The target is a DUF4180 domain-containing protein from Bacteroidales.

Target sequence: MKEKSIISHQADGQTFLEVLSEKQFIGSVQDALDLIGEFFGQYYDGIIIHEHSISPRFFELKTRLAGDILQKFSNYHLRLAIVGDWSKYTSHSLAAFIVESNRGRMVNFATSTEEAVALLSRFK

Starting antibody Fv, numbered sequentially along each chain: VH: QVQLVQSGAEVKKPGSSVKVSCKASGYTFNNKDIEWVRQAPGQGLEWMGIIYMIAGFADYNQRFKGRVTITADESTSTAYMELSSLRSEDTAVYYCARGQYEEVSGLDLWGQGTLVTVSS VL: DIVMTQTPLSLSVTPGQPASISCRSSQSLVDDYGYTYLHWYLQKPGQSPQLLIYEVSNRFSGVPDRFSGSGSGTDFTLKISRVEAEDVGVYYCMQLSDDTSTFGQGTKLEIK

The two are predicted to dock like this:
């Protein structure tokens, strides 16, 4: 089974690792910790993943999976961007969460890798 | 001790506002959402709204939208619910409760409740 | 809003006998990914509500195994295999959706 492919992005002296996979690889808080730990020994400021790589429960705020996972990224001083199609979601709670998140630095919701890098590099 | 401790009972006049506090201890406040539920005398439970702690964003039952404001202060580990333009029908016990995902997706920790009495 | 309807609204049970409480939703509670966020709470006299069952059938920590939950779609059931004196109170089902949460009206359980 093919694991993951990594693409490094540089912007404003910062390093963001784009993790590509055909399959979902984050379905729990432990999976997020495993991802963070997988790149131990590499310097990076944040991670870019794609929507299909993370459990859809992340995008259902009532599950609280997003809060728990993002706490782990915060604990390691890492930022996260998720590349996907956000127009398909009709929940007003999720839409508001996306807008508020994109004003901050901890998690960003982008429609392309280029946008993800731009959003993440706004802060140091 | 993991707990949610709410402010004391209040007696209010119609047209005024009330702000109930909910102080968390024994767990990491910043990443667990706080929901508010009320119960009128002899009646069932009614969901009022939630604050999503990671985003600092609150969402409300449409019945209360425009009158309820839910906030949190991370520095004091305290959530607040403010209900404005009080009516006699707002006489109830107001509860705060915590939700989490990792272990349990329901409201697994509840405050003791705060009685708010609205009378002339 | 999703309407949650509980039946019966009240029941009186001889200790040691089983009890069954029904909860019906006005629309399916199964989300796009097959998950169902339907929970059961007990409010004992003079106390705050407490979680019994989460996600249809999972017992919360410390809940005796005489409590069980089942169901799917729009129809859900809480069963108590042997009612004890400590089980008295009001039982509520609760659904979570993307934008709202809703409680059933409650079922009062009393001992004969």
């Amino acid at each position: 089974m093919k694991e993951k492919s990594i693409i490094s992005h540089q912007a404003d002296g910062q390093t963001f690792l784009e993790v590509l996979s055909e399959k979902q690889f984050i379905g729990s808080v432990q999976d997020a910790l495993d991802l963070i730990g997988e790149f131990f020994g590499q310097y990076y400021d944040g991670i870019i993943i794609h929507e299909h790589s993370i459990s859809p429960r992340f995008f259902e705020l009532k599950t609280r999976l997003a809060g728990d996972i993002l706490q782990k990224f915060s604990n390691y001083h890492l930022r996260l961007a998720i590349v996907g199609d956000w127009s398909k979601y009709t929940s007003h709670s999720l839409a508001a969460f996306i807008v508020e998140s994109n004003r901050g630095r901890m998690v960003n919701f982008a429609t392309s890798t280029e946008e993800a890098v731009a959003l993440l590099s706004r802060f140091k | 001790q993991v707990q949610l401790v709410q402010s004391g009972a209040e007696v209010k006049k119609p047209g005024s506002s009330v702000k109930v506090s909910c102080k968390a201890s024994g767990y990491t406040f910043n990443n667990k959402d706080i929901e508010w539920v009320r119960q009128a005398p002899g009646q069932g439970l009614e969901w009022m709204g939630i604050i999503y702690m990671i985003a600092g964003f609150a969402d409300y039952n449409q019945r209360f939208k425009g009158r309820v404001t839910i906030t949190a202060d991370e520095s004091t580990s305290t959530a607040y619910m403010e209900l404005s333009s009080l009516r006699s029908e707002d006489t109830a016990v107001y509860y705060c409760a915590r939700g989490q995902y990792e272990e349990v997706s329901g409201l697994d920790l509840w405050g003791q409740g705060t009685l708010v009495t609205v009378s002339s | 809003d999703i309407v949650m309807t509980q039946t019966p609204l009240s029941l009186s049970v001889t200790p040691g006998q089983p009890a069954s409480i029904s909860c019906r939703s006005s629309q399916s509670l199964v989300d796009d990914y097959g998950y169902t966020y339907l929970h059961w709470y007990l409010q004992k006299p003079g106390q705050s509500p407490q979680l019994l069952i989460y996600e249809v059938s999972n017992r919360f920590s410390g809940v005796p195994d005489r409590f069980s939950g089942s169901g799917s779609g729009t129809d859900f059931t809480l069963k108590i295999s042997r009612v004890e004196a400590e089980d008295v109170g009001v039982y509520y089902c609760m659904q979570l959706s993307d934008d709202t949460s809703t409680f059933g009206q409650g079922t009062k359980l009393e001992i004969k």

All structures and binding changes here are computed predictions, and none has been confirmed by measurement.

Round 1. VH Y52P replaces a tyrosine that rests against target Leu61. Is the variant predicted to gain or lose affinity compared with its parent, the starting design?

Result: It loses a great deal of predicted affinity, and the parent stays. No reliable binding arrangement emerges. Proline removes the aromatic ring and may also distort CDR-H2.

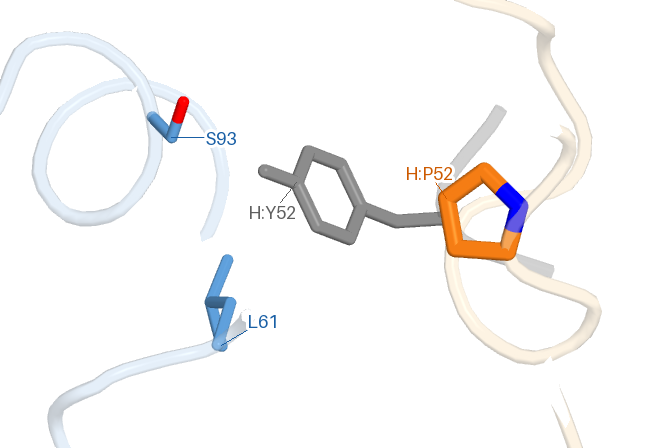
VH Y52P beside target Leu61 and Ser93, with the old side chain gray, the new one orange and target residues blue. These views use one predicted model apiece and draw its polar contacts as dashes; the text goes by what most predictions agree on, which may be fewer bonds.

Round 2. VH Phe57 touches target Ser93 and Ala96, while VL Tyr33 touches target Pro56 and Glu60. Would ordering VH F57L with VL Y33E give a better predicted binder?

Result: Yes, and it becomes the parent. VH Leu57 sits against target Ala96 and Phe97. VL Glu33 hydrogen-bonds to target Gln24 and Ser55, contacts Pro56 and forms a salt bridge with Arg57. Either hydrophobic fit or polar pairing could be responsible.

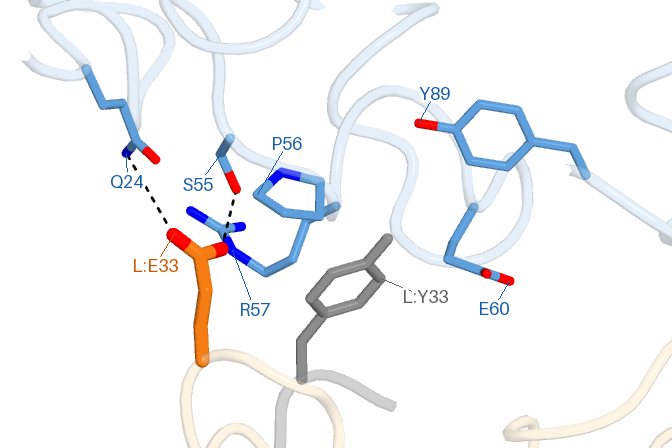
VL Y33E among target Gln24, Ser55, Pro56, Arg57, Glu60 and Tyr89.

Round 3. VH Glu35 pairs with target Arg64, and VH Leu57 contacts target Ala96 and Phe97. VL Tyr35 leans on target Arg57, which VL Asp31 grazes. Is combining VH E35Y and L57N with VL D31W and Y35W favourable or unfavourable for predicted binding?

Result: Strongly unfavourable. The variant cannot be placed confidently on the target. A lost salt bridge and added bulk are plausible causes, but no mutation is isolated.

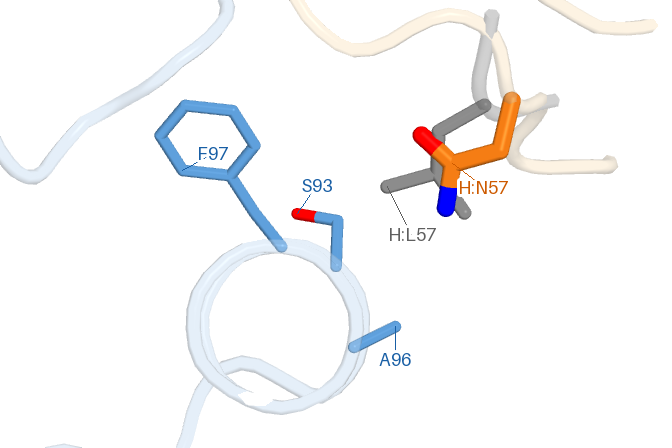
VH L57N, overlaid on the parent's pose, near target Ser93, Ala96 and Phe97.

Round 4. VH Lys32 has no lasting contact with the target. Would you expect VH K32H to help the binder engage?

Result: Yes, it is predicted to help, and is carried forward. VH His32 only brushes target Arg64, and VH Ser105 loses a backbone hydrogen bond to that residue, so the contacts do not explain the gain. Removing a positive charge near the arginine may contribute.

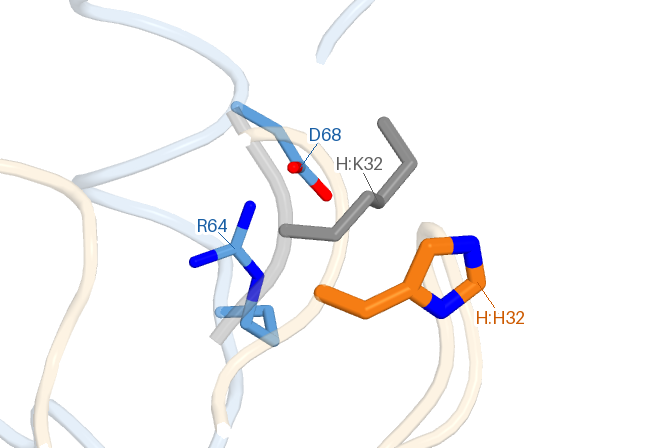
VH K32H near target Arg64 and Asp68.

Round 5. VH A55L enlarges a side chain that touches target Phe97. Does predicted affinity rise or fall?

Result: It rises, making this the parent. VH Leu55 reaches target Leu61 and Gly67 as well as Phe97, probably filling this hydrophobic patch more fully. VH Ile54 shifts from target Leu70 and Met106 to Gln71, which also gains a hydrogen bond from VH Asn31.

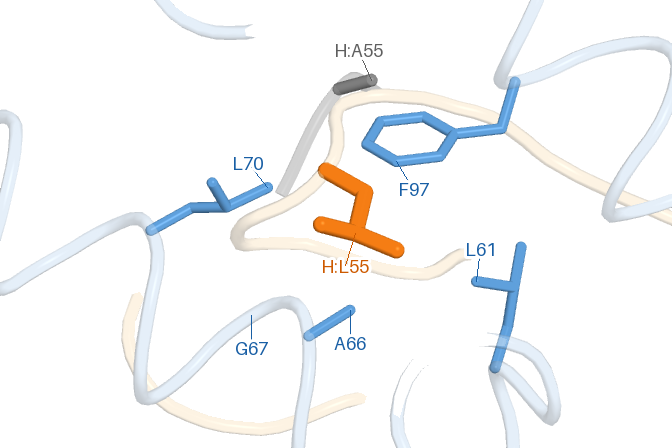
VH A55L among target Leu61, Ala66, Gly67, Leu70 and Phe97.

Round 6. VL Glu33 hydrogen-bonds to target Gln24 and Ser55 and lies against Pro56. Would VL E33D give a better predicted binder?

Result: No, a much worse one. VL Asp33 trades those contacts for a salt bridge with target Arg57 and sits close to the target's negative Glu60. The shorter acid apparently lacks the necessary reach and may suffer repulsion.

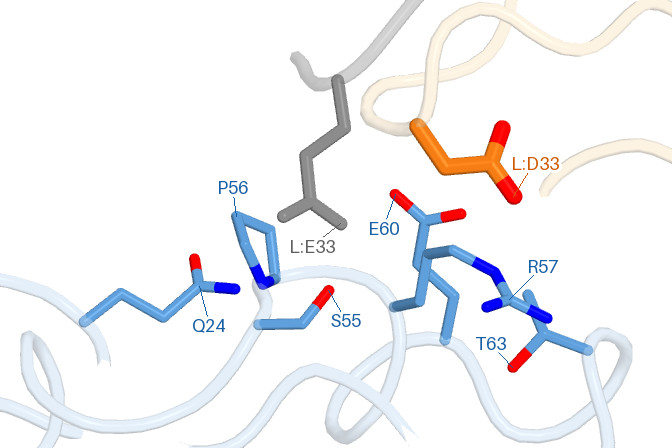
VL E33D among target Gln24, Ser55, Pro56, Arg57, Glu60 and Thr63.

Round 7. VL Ser101 and the backbone of VL Asp98 both hydrogen-bond to target Lys62. Is VL D98N with VL S101Q favourable or unfavourable for modelled binding?

Result: Very unfavourable. VL Asn98 keeps the backbone bond, but VL Gln101 makes no stable contact. VH Trp47 also leaves target Lys62, and VL Glu33 loses its bond to target Gln24. Together, the mutations probably disrupt the lysine's surroundings and remove a helpful negative charge.

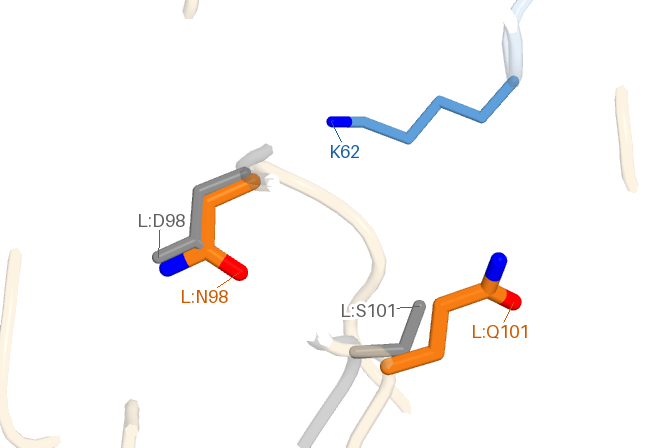
VL D98N and S101Q around target Lys62.

Round 8. VL Thr100 only grazes target Lys62. Would you expect VL T100D to help engagement?

Result: No, it is predicted to hinder it, and the parent stays. VL Asp100 finds no steady partner. The backbones of VL Asp98 and Asp99 lose their bonds to target Lys62, and VL Asp98 instead meets target Glu60 and the backbone of Leu61 and Lys62. A third consecutive acid may unsettle this parent's CDR-L3.

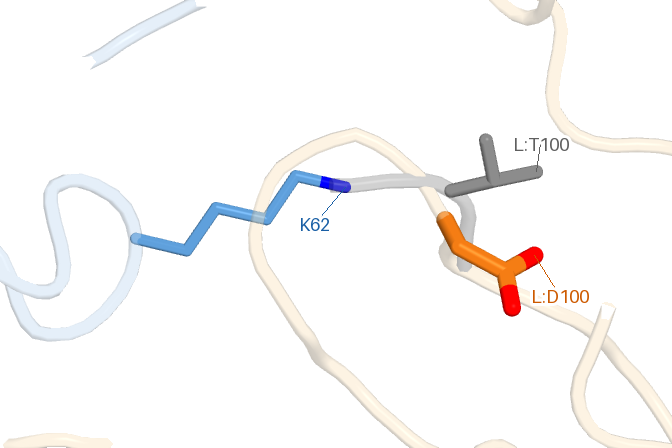
VL T100D beside target Lys62.

Round 9. VH Val104 and VL Val30 lack steady target contacts, while VL Leu96 presses on target Lys62 and VL Thr100 grazes it. Does combining VH V104G with VL V30L, L96S and T100D gain or lose predicted affinity?

Result: It gains, and all four mutations enter the parent. The new residues touch the target lightly at most, but VL Asp31 now contacts target Arg57, and VL Asp99 gains a bond to the backbone of target Ser93. The loops may settle differently. Since VL T100D hurt alone, its companions presumably offset or accommodate it.

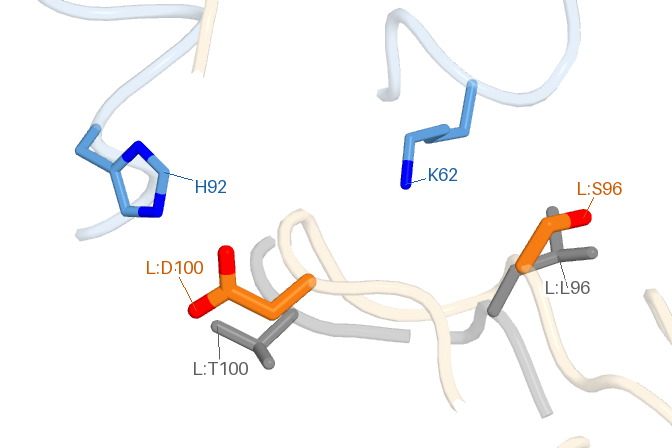
VL L96S and T100D near target Lys62 and His92.

Round 10. VH Asp33 pairs with target Arg64, VH Tyr101 bonds to target Gln71, and VL Tyr37 touches target Thr63. VL Asp99 hydrogen-bonds to target Lys62, Ser91, His92 and Ser93. Would ordering VH D33E and Y101H with VL Y37Q and D99H give a better predicted binder?

Result: No, a far worse one. VH Glu33 preserves the salt bridge, but VH His101 and VL Gln37 make only glancing contacts, and VL His99 keeps just its backbone bond to target Lys62. Losing the aspartate's network is a likely contributor, though it is not tested alone.

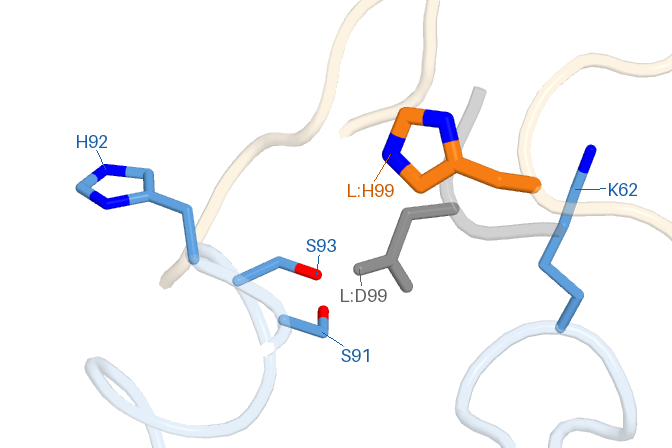
VL D99H among target Lys62, Ser91, His92 and Ser93.

Round 11. VH Glu102 forms a salt bridge with target Lys72 while lying against the like-charged target Asp68. Is VH E102K favourable or unfavourable for predicted binding?

Result: Unfavourable. VH Lys102 makes no lasting contact, even with target Asp68. The salt bridge seems to be worth more than relief from the neighbouring acid.

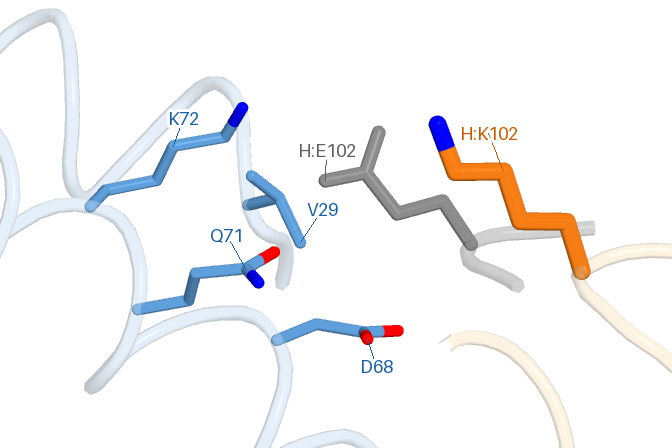
VH E102K near target Val29, Asp68, Gln71 and Lys72.

Round 12. VH Tyr101 lies against target Gln71 and hydrogen-bonds to it. Would you expect VH Y101H alone to help engagement?

Result: No, predicted engagement seems unaffected, and the parent keeps tyrosine. VH His101 bonds to target Asp68 instead, perhaps an even exchange. This suggests that the loss in round 10 depends on the other mutations.

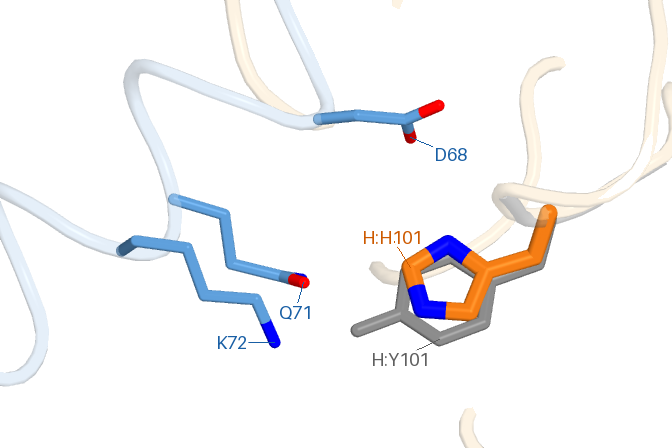
VH Y101H near target Asp68, Gln71 and Lys72.

Round 13. VL Y35D replaces a ring lying against target Arg57. Does the variant gain or lose predicted affinity?

Result: It loses. VL Asp35 scarcely reaches the arginine and forms no salt bridge, while VL Asp31 also loses its packing there. A broad aromatic face appears to suit this spot better than a short acid.

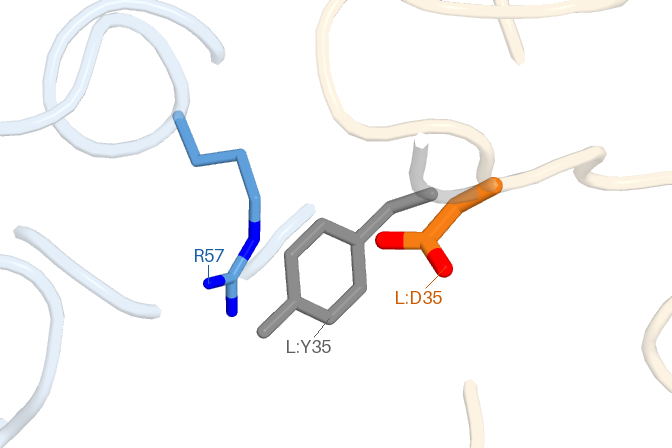
VL Y35D beside target Arg57.

Round 14. VH Asp59 hydrogen-bonds to target His92 and touches Ser93. Would VH D59A give a better predicted binder?

Result: No, a roughly equivalent one, so the parent stays. VH Ala59 loses the bond and only skims target Ser93. That bond may barely repay the cost of stripping water from the aspartate.

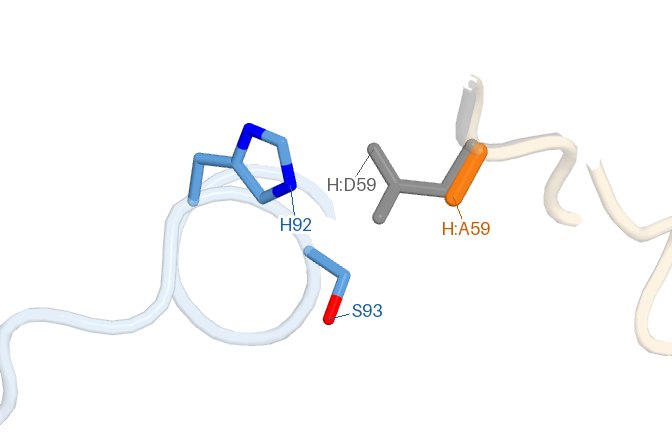
VH D59A beside target His92 and Ser93.

Round 15. VH Glu35 forms a salt bridge with target Arg64. Is VH E35Q favourable or unfavourable for computed binding?

Result: Strongly unfavourable. VH Gln35 has no stable target contact, and new backbone bonds from VH Asn31 and Gln100 to the arginine do not compensate. Glutamine is nearly the size of glutamate, so the charge is probably what matters.

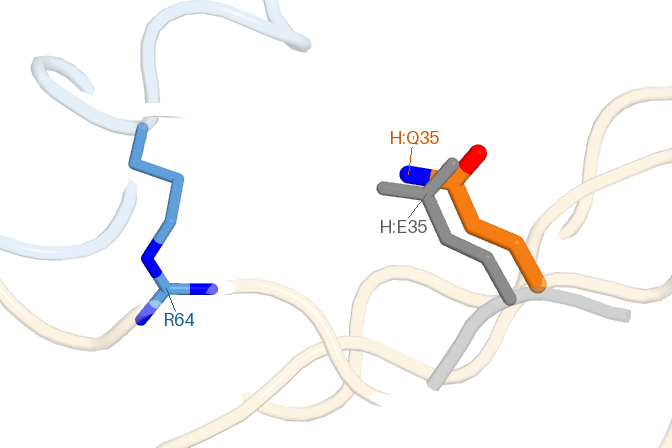
VH E35Q beside target Arg64.

Round 16. VH Leu57 contacts target Ala96 and Phe97, VH Gln100 and Leu107 brush target Arg64, and VL Asp100 grazes target Lys62 and His92. Would you expect VH L57G, Q100G and L107I with VL D100T to help engagement?

Result: No, they are predicted to hinder it greatly. VH Gly57 and Ile107 lose touch with the target, the other two barely reach it, and VH Asn31 loses its bond to target Gln71. Lost hydrophobic contact and more flexible loops could both contribute.

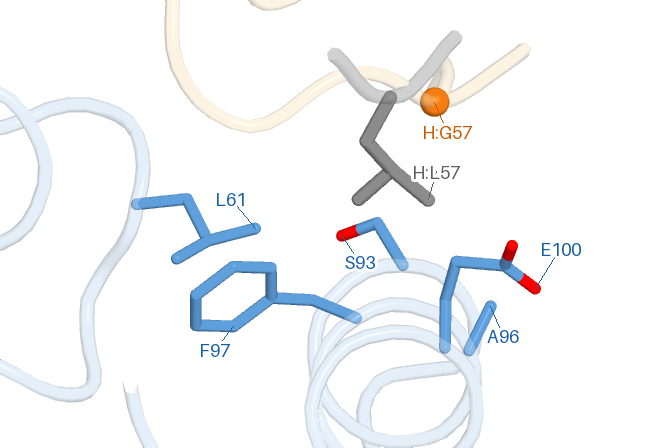
VH L57G near target Leu61, Ser93, Ala96, Phe97 and Glu100.

The best design is the parent from round 9, carrying VH K32H, A55L, F57L and V104G with VL V30L, Y33E, L96S and T100D. It is predicted to bind far better than the start, with a confidently modelled interface.

Final sequence: VH: QVQLVQSGAEVKKPGSSVKVSCKASGYTFNNHDIEWVRQAPGQGLEWMGIIYMILGLADYNQRFKGRVTITADESTSTAYMELSSLRSEDTAVYYCARGQYEEGSGLDLWGQGTLVTVSS VL: DIVMTQTPLSLSVTPGQPASISCRSSQSLLDDEGYTYLHWYLQKPGQSPQLLIYEVSNRFSGVPDRFSGSGSGTDFTLKISRVEAEDVGVYYCMQSSDDDSTFGQGTKLEIK

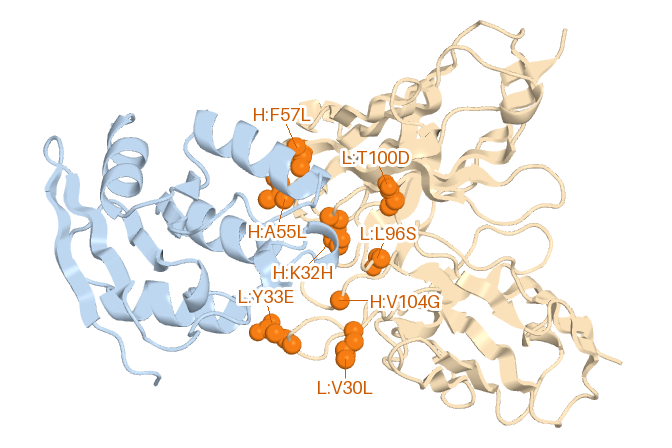
The final complex, with the target pale blue, the binder pale orange and side chains that differ from the start as orange spheres.

The predictions favour acids placed precisely against the target's basic residues: VH Asp33 and Glu35 at Arg64, VH Glu102 at Lys72, and VL Glu33 at Arg57, where glutamate also reaches Gln24 and Ser55. The target's hydrophobic patch around Leu61, Gly67, Ala96 and Phe97 suits substantial aromatic or aliphatic side chains, supplied by VH Tyr52, Ile54, Leu55 and Leu57. Target Arg57 also suits the ring of VL Tyr35. On the less direct evidence of combined mutations, short polar side chains are preferred at VL Asp99, facing target Ser91 to Ser93, and VL Ser101, facing target Lys62. There is some freedom at VH 59, which tolerates alanine, and VH 101, which tolerates histidine.

The predictions argue against proline at VH 52, neutralising VH Glu35, reversing the charge of VH Glu102, shortening VL Glu33, and adding an acid merely because a target lysine or arginine lies nearby.